The target is a Roadblock/LAMTOR2 domain-containing protein from Actinomycetes: MSDTSPPHPLTEILTSLRDRVMGVSESVLSTADGLLVVADTDSSHAESVAALAAATLGVGRRMADQAGVGALREVVARCGSGHVIVMAVGDRALLTVMGDDGLDLAALQRESPATVERLSRALAADVAR

The starting antibody Fv (heavy chain H:, light chain L:, each numbered sequentially): VH: QVQLVQSGAEVKKPGASVKVSCKAFGYFFKDHKIHWVRQAPGQGLEWVGWIDAKSGETNYAQKFQGRVTMTRDTSISTAYMELSRLRSDDTAVYYCARSRVRQNILNIWGQGTMVTVSS VL: DIQMTQSPSSVSASVGDRVTIACRASESIGIKLNWYQQRPGKAPQLLIYAADIVKSGVPSRFSGSGSGTDFTLTINSLQPEDFATYYCQQDYSSSVTFGGGTKLEIK

Folding the sequences together gives this model.
């Protein structure tokens, strides 16, 4: 008999993003050290995405520092059939969003600050307990 | 360029079957669903069902259960809708449209296929 | 199935007018409501998804609002190309349903 508890708040935030933005396929919340926290995936290997996201954001932060353009907000990989977007969530976490050619990138960019804020608050609540 | 291209118009007699094709271009066919939506002359849009291009899973509107079969061939990025035991009120334009697997937002539409059922 | 009811079934309006089209769901669908425009002889085109997100390339005179069961499409300052039929569609259930349509005609 499976557990009837409500979904983890972090998972619910990820599914809300997919409900809100056309073309979001998968997303992964992970630590800055590359460890998986939660995932909304159906084909990606979430642990691998977590590790790659940490490396991607780390390199992006160094590039932003070198260019003198302020704190890194996100890294966007524009690919042949979609996008991968890695976003900072506070100091210690990352959100990776994967989408196809139908991804509404403008909508994602408008919605992501609220999603990041919700994730930050939910992560702080988990740690404080 | 992302697009869906459908097969040409069909004229059928009552009791026959029709198979409409929808070929996808410019995207990973297996990452999406193909929906079929029909529109009788002067009428609104009526959802027929969808097929998940990767798994082949289908979901049919109750009205069409037992008469419609949706298939796909991933090697040629093509979805098919077959409607059997045709009646005159099946006369309609049949559209295919694409959505993301875990969404039902119909962002890309085919040009439509007119199916006429007359004696 | 979730029933989608649009009103009015048709509306007659002039260029420059503001038009409001209503869509009601038979049960709560949250924000999972999409709007389509269909010009005569053409396939439908997505205008708005998630109740109020205007698709890229759609003119800013189009807007959507609502949540739960009651939704609205608003067209401010109608243009000649806006005379078409508009459909709402619920995205909540795995089984899709459309509203009956609202035909927008020139007065």
């Amino acid at each position: 008999m499976s557990d009837t508890s409500p979904p983890h708040p972090l998972t619910e935030i990820l599914t809300s993003l997919r409900d809100r933005v056309m073309g979001v396929s998968e997303s992964v919340l992970s630590t800055a050290d590359g460890l998986l926290v939660v995932a909304d995936t159906d084909s990606s290997h979430a642990e691998s995405v977590a590790a790659l996201a940490a490396a991607t954001l780390g390199v992006g932060r160094r590039m932003a520092d070198q260019a003198g353009v302020g704190a890194l907000r996100e890294v966007v990989a524009r690919c042949g059939s979609g996008h991968v977007i890695v976003m900072a969530v506070g100091d210690r976490a990352l959100l990776t969003v994967m989408g196809d050619d139908g991804l509404d990138l403008a909508a994602l960019q408008r919605e992501s600050p609220a999603t990041v804020e919700r994730l930050s608050r939910a992560l702080a609540a988990d740690v404080a307990r | 360029q992302v697009q869906l291209v459908q097969s040409g118009a069909e004229v059928k007699k009552p009791g026959a079957s029709v198979k409409v094709s929808c070929k996808a271009f410019g995207y990973f066919f297996k990452d999406h669903k193909i929906h079929w939506v029909r529109q009788a002359p002067g009428q609104g849009l009526e959802w027929v069902g969808w097929i998940d291009a990767k798994s082949g899973e289908t979901n049919y509107a109750q009205k069409f259960q037992g008469r419609v079969t949706m298939t796909r061939d991933t090697s040629i990025s093509t979805a098919y809708m077959e409607l059997s035991r045709l009646r005159s009120d099946d006369t309609a334009v049949y559209y295919c449209a694409r959505s993301r697997v875990r969404q039902n937002i119909l962002n890309i539409w085919g040009q439509g296929t007119m199916v006429t059922v007359s004696s | 199935d979730i029933q989608m009811t649009q009103s009015p079934s048709s509306v007659s309006a002039s260029v420059g007018d503001r038009v409001t089209i209503a869509c009601r769901a038979s049960e709560s669908i949250g924000i999972k409501l999409n709007w389509y425009q269909q010009r005569p002889g053409k396939a439908p085109q997505l205008l708005i998804y998630a109740a109020d997100i205007v698709k890229s390339g759609v003119p800013s005179r189009f807007s959507g609002s609502g949540s739960g069961t009651d939704f609205t499409l608003t067209i401010n300052s109608l243009q000649p190309e806006d005379f078409a039929t508009y459909y709402c569609q619920q995205d909540y259930s795995s089984s899709v349903t459309f509203g009956g349509g609202t035909k927008l005609e020139i007065k």

Every structure and outcome below is a computed prediction that has not been tested in the lab.

The first design makes the swap H:Gln103→His in CDR-H3, where the glutamine hydrogen-bonds to the backbone of target Arg18, Val21 and Gly23. This is predicted to destabilize the complex severely. No reliable binding geometry emerges, probably because a rigid ring cannot reproduce the bonds of a flexible amide.

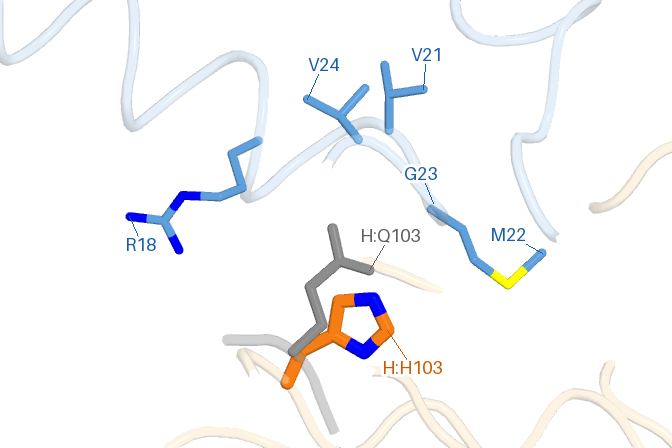
H:Gln103→His near target Arg18, Val21 and Gly23, with the old side chain gray, the new one orange and target residues blue. Each close-up shows one of several predicted models, with close polar atoms joined by dashes; the discussion ignores those that don't recur across predictions.

Next is L:Tyr49→Phe. This framework tyrosine rests against target Val21, Met22 and Asp104 and hydrogen-bonds to the aspartate. The design underperforms in silico. Phenylalanine keeps the Val21 and Met22 contacts but loses Asp104, and CDR-H3 loses some bonds to the target backbone, so the hydroxyl may help seat the wider interface.

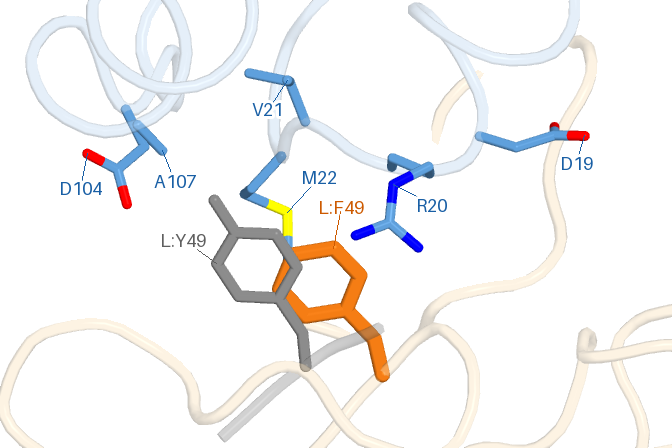
L:Tyr49→Phe beside target Val21, Met22 and Asp104.

In CDR-H1, H:Phe28→Thr comes together with H:His32→Phe. The original phenylalanine grazes target Ser81, while the histidine touches and hydrogen-bonds to target Asp100. The modelled interface deteriorates sharply, leaving the antibody's placement uncertain. Losing a polar partner for Asp100 could be responsible, though this design cannot separate the swaps.

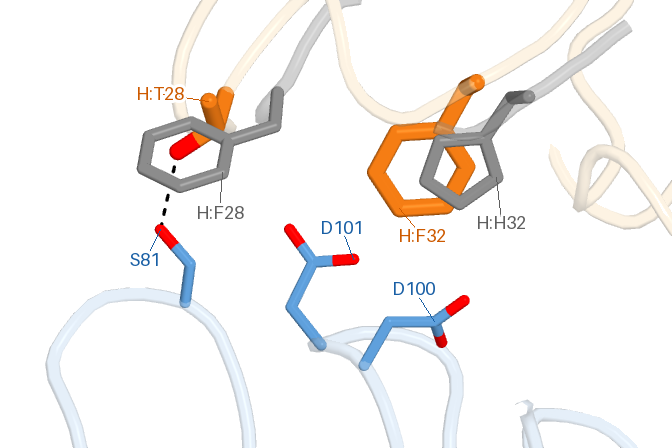
H:Phe28→Thr and H:His32→Phe with target Ser81, Asp100 and Asp101.

H:Arg102→Tyr replaces a CDR-H3 arginine that forms salt bridges with target Asp40 and Asp42, bonds to the Ser25 backbone, and lies against Arg18 with a backbone hydrogen bond. In silico, the design underperforms badly. It has no dependable docked arrangement, suggesting that a bulky neutral ring fits this acidic spot poorly.

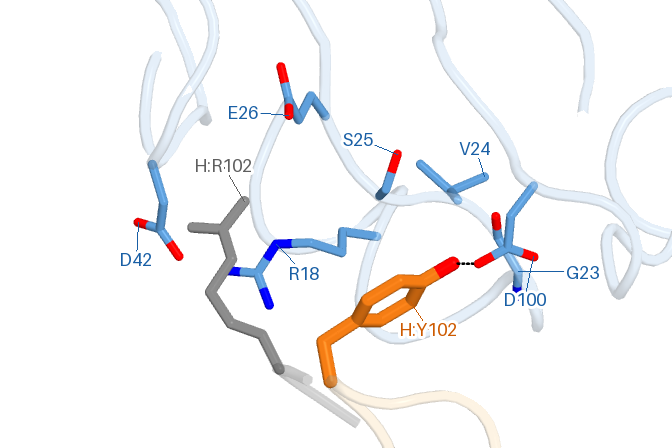
H:Arg102→Tyr among target Arg18, Ser25 and Asp42.

H:Arg102→Asn puts a short amide in place of that same partner of target Asp40 and Asp42. The swap is predicted to destabilize the complex, though less than tyrosine. Asparagine retains the hydrogen bonds with target Arg18 and Ser25, so the missing salt bridges are the likely cost.

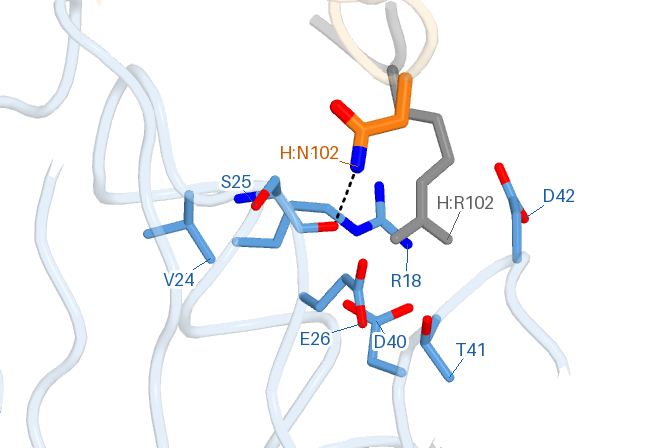
H:Arg102→Asn with target Arg18, Ser25, Asp40 and Asp42.

Another design combines H:Tyr27→Gly in CDR-H1 with H:Arg98→Leu in CDR-H3. The tyrosine only brushes target Asp101, whereas the arginine forms a salt bridge with it. A large deterioration of the modelled interface follows, with no trustworthy contacts to inspect. The lost charge pair or a floppier CDR-H1 could each contribute.

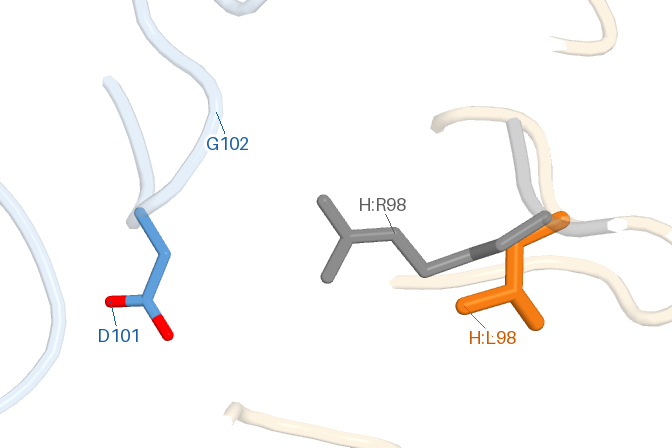
H:Arg98→Leu near target Asp101 and Gly102.

L:Tyr49→His changes the ring that covers target Val21 and Met22 and bonds to Asp104. Strong destabilization of the complex is predicted, and the binding mode is unresolved. Histidine, smaller and more polar, may supply neither the packing nor the reach of tyrosine.

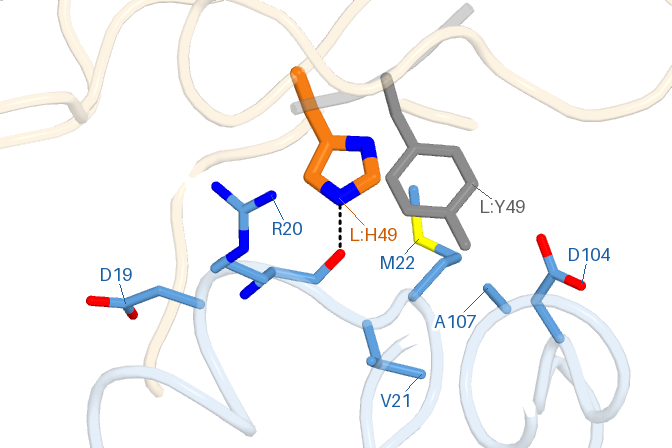
L:Tyr49→His facing target Val21, Met22 and Asp104.

With the starting sequence still the running best, L:Ile53→Asn alters a CDR-L2 residue that leans on target Arg20. The modelled interface improves, and this becomes the running best. Asparagine hydrogen-bonds to the backbone of target Arg20 and to Arg110, apparently satisfying polar groups that a hydrocarbon cannot.

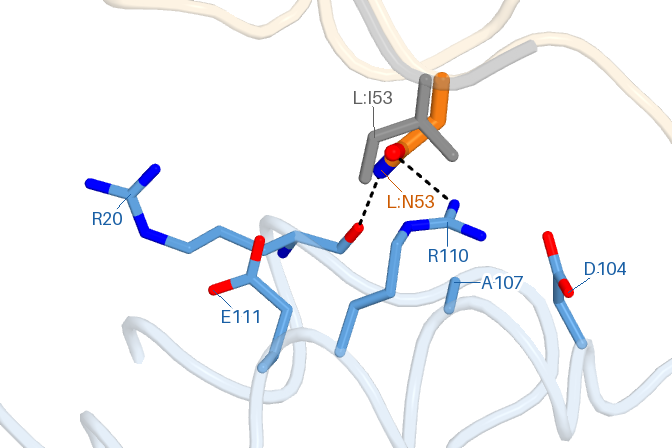
L:Ile53→Asn alongside target Arg20 and Arg110.

On that background, H:Gln103→Asp is paired with L:Ala50→Ser. The glutamine bonds to the backbone of target Arg18, Val21 and Gly23, and the CDR-L2 alanine touches target Arg20. The pair underperforms in silico by a wide margin and yields no credible docking. Aspartate's inability to donate side-chain hydrogen bonds is a plausible cause, but the serine may contribute too.

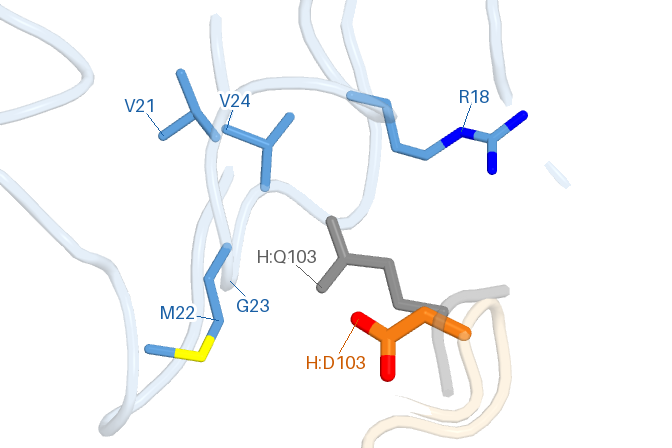
H:Gln103→Asp near target Arg18, Val21 and Gly23.

L:Gly30→Arg adds a side chain at a CDR-L1 position with no lasting target contact. Predicted stability is essentially unchanged, and the swap is not kept. The arginine just reaches target Glu12 and L:Ile31 gains contact with target Asp19, evidently too little to matter.

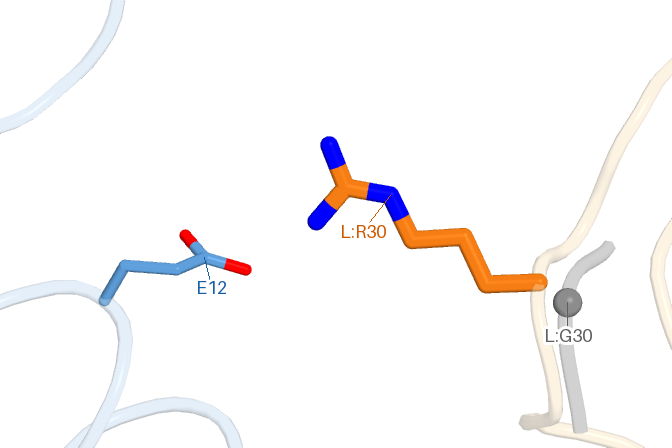
L:Gly30→Arg with target Glu12.

L:Tyr49→Ser removes the ring lying against target Val21, Met22 and Asp104. In the running best, this tyrosine bonds to both Asp104 and the Met22 backbone. The modelled interface deteriorates. Serine makes only glancing contact with Met22 and seems too short to do either job, though the contacts do not explain why it costs less than histidine did.

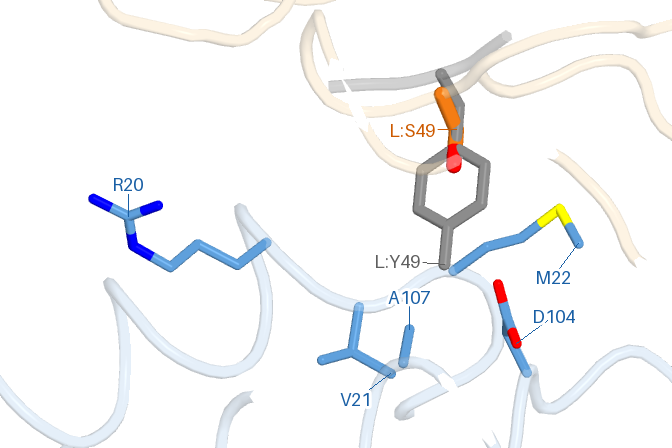
L:Tyr49→Ser opposite target Val21, Met22 and Asp104.

H:His32→Tyr and L:Tyr49→Asn together replace the hydrogen-bond partner of target Asp100 and the ring spanning target Val21, Met22 and Asp104. They are predicted to destabilize the complex greatly. The antibody cannot be placed with confidence, which is consistent with the other L:Tyr49 swaps, although either change could matter.

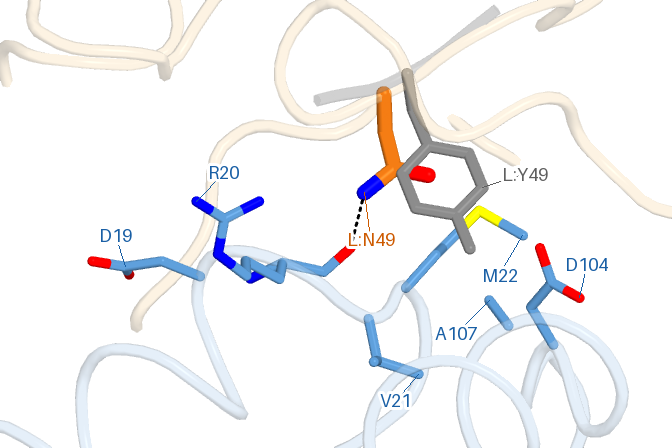
L:Tyr49→Asn beside target Val21, Met22 and Asp104.

The next design joins H:Asn107→Asp with L:Gly30→Arg. The CDR-H3 asparagine sits against target Met22, while the glycine has no regular partner. The combination outperforms the running best in silico, and both swaps are carried forward. The aspartate stays against Met22 and the arginine grazes target Asp19. H:Arg100, H:Gln103 and L:Ile31 gain packing with target Gly23, Arg18 and Asp19 respectively, while H:His32 lets go of target Asp100 and H:Arg98 loses its salt bridge. Since L:Gly30→Arg alone was neutral, the aspartate probably matters, alone or in combination, but these mixed changes do not show why.

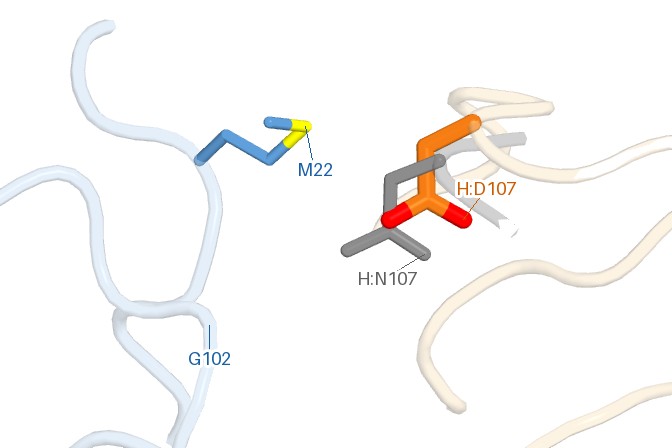
H:Asn107→Asp near target Met22 and Gly102.

H:Arg100→Pro replaces a CDR-H3 residue that touches target Gly23 and forms a salt bridge with target Asp100. The swap is predicted to stabilize the complex and joins the running best. Proline keeps only the Gly23 contact, and H:Gln103 loses its packing against target Arg18, but H:His32 returns to target Asp100 and H:Arg98 regains its salt bridge with target Asp101. Proline may hold the loop in a shape that suits these neighbours.

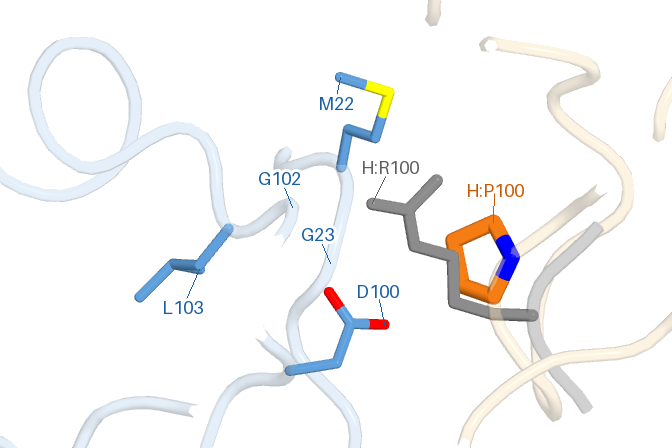
H:Arg100→Pro with target Met22, Gly23 and Asp100.

In CDR-L2, L:Lys55→Leu changes a residue with no consistent hold on the target. The design performs about equally in silico, so lysine stays. Leucine only skims target Met22, presumably burying little extra surface.

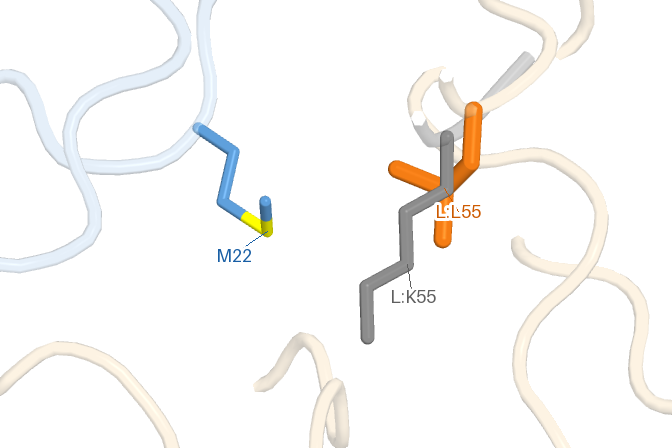
L:Lys55→Leu near target Met22.

H:Phe28→Thr now appears alone, with the phenylalanine resting on target Gly80 and Ser81. The modelled interface holds roughly level, and the running best is unchanged. Threonine keeps Ser81 and hydrogen-bonds to target Asp101, which gains contact with H:Tyr27 but loses its salt bridge to H:Arg98. This looks like an even trade. It also points to H:His32→Phe as the likelier problem in the earlier pair, though the background differs.

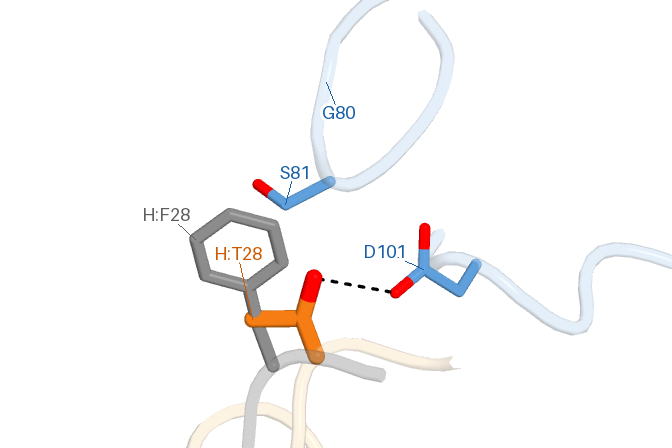
H:Phe28→Thr beside target Gly80, Ser81 and Asp101.

The best design overall carries H:Arg100→Pro, H:Asn107→Asp, L:Gly30→Arg and L:Ile53→Asn. It far outperforms the start in silico, and its interface is confidently modelled.

Its sequence is: VH: QVQLVQSGAEVKKPGASVKVSCKAFGYFFKDHKIHWVRQAPGQGLEWVGWIDAKSGETNYAQKFQGRVTMTRDTSISTAYMELSRLRSDDTAVYYCARSPVRQNILDIWGQGTMVTVSS VL: DIQMTQSPSSVSASVGDRVTIACRASESIRIKLNWYQQRPGKAPQLLIYAADNVKSGVPSRFSGSGSGTDFTLTINSLQPEDFATYYCQQDYSSSVTFGGGTKLEIK

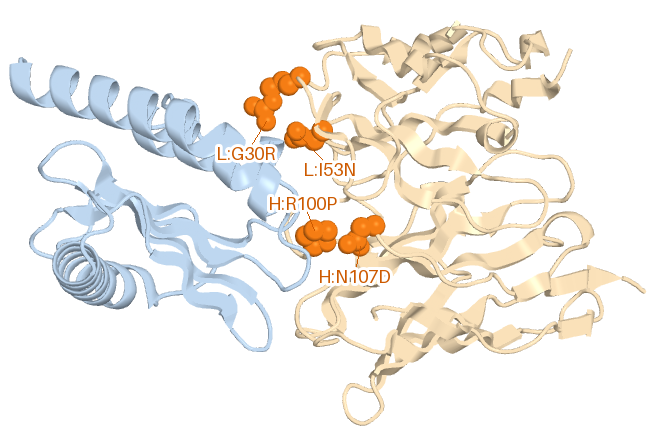
The whole final complex, with the target pale blue, the binder pale orange and side chains that differ from the start as orange spheres.

For this target, the predictions favor a binder that hydrogen-bonds to the backbone between Arg18 and Ser25 while surrounding Met22. That calls for glutamine at H:103, a long positive side chain at H:102 to reach target Asp40, and tyrosine at L:49, where both ring and hydroxyl appear useful. H:Ile105 and H:Asp107 add packing around Met22, and proline is preferred to arginine at H:100 despite giving up a salt bridge.

Around that core, the predictions favor matched polar partners. L:Lys32 and L:Arg30 pair with target Asp19 in the final model, L:Asp52 with target Arg20, and H:Arg98 with target Asp101. H:His32 sits by target Asp100 and Asp101, and an amide at L:53 links the target's Arg20 backbone to Arg110. The swaps to avoid are those at H:Arg102, H:Gln103 and L:Tyr49, where every replacement tried lowers predicted stability. H:His32 and H:Arg98 also merit caution, although they are only changed in paired swaps, and little should be expected from a side chain that merely grazes the rim.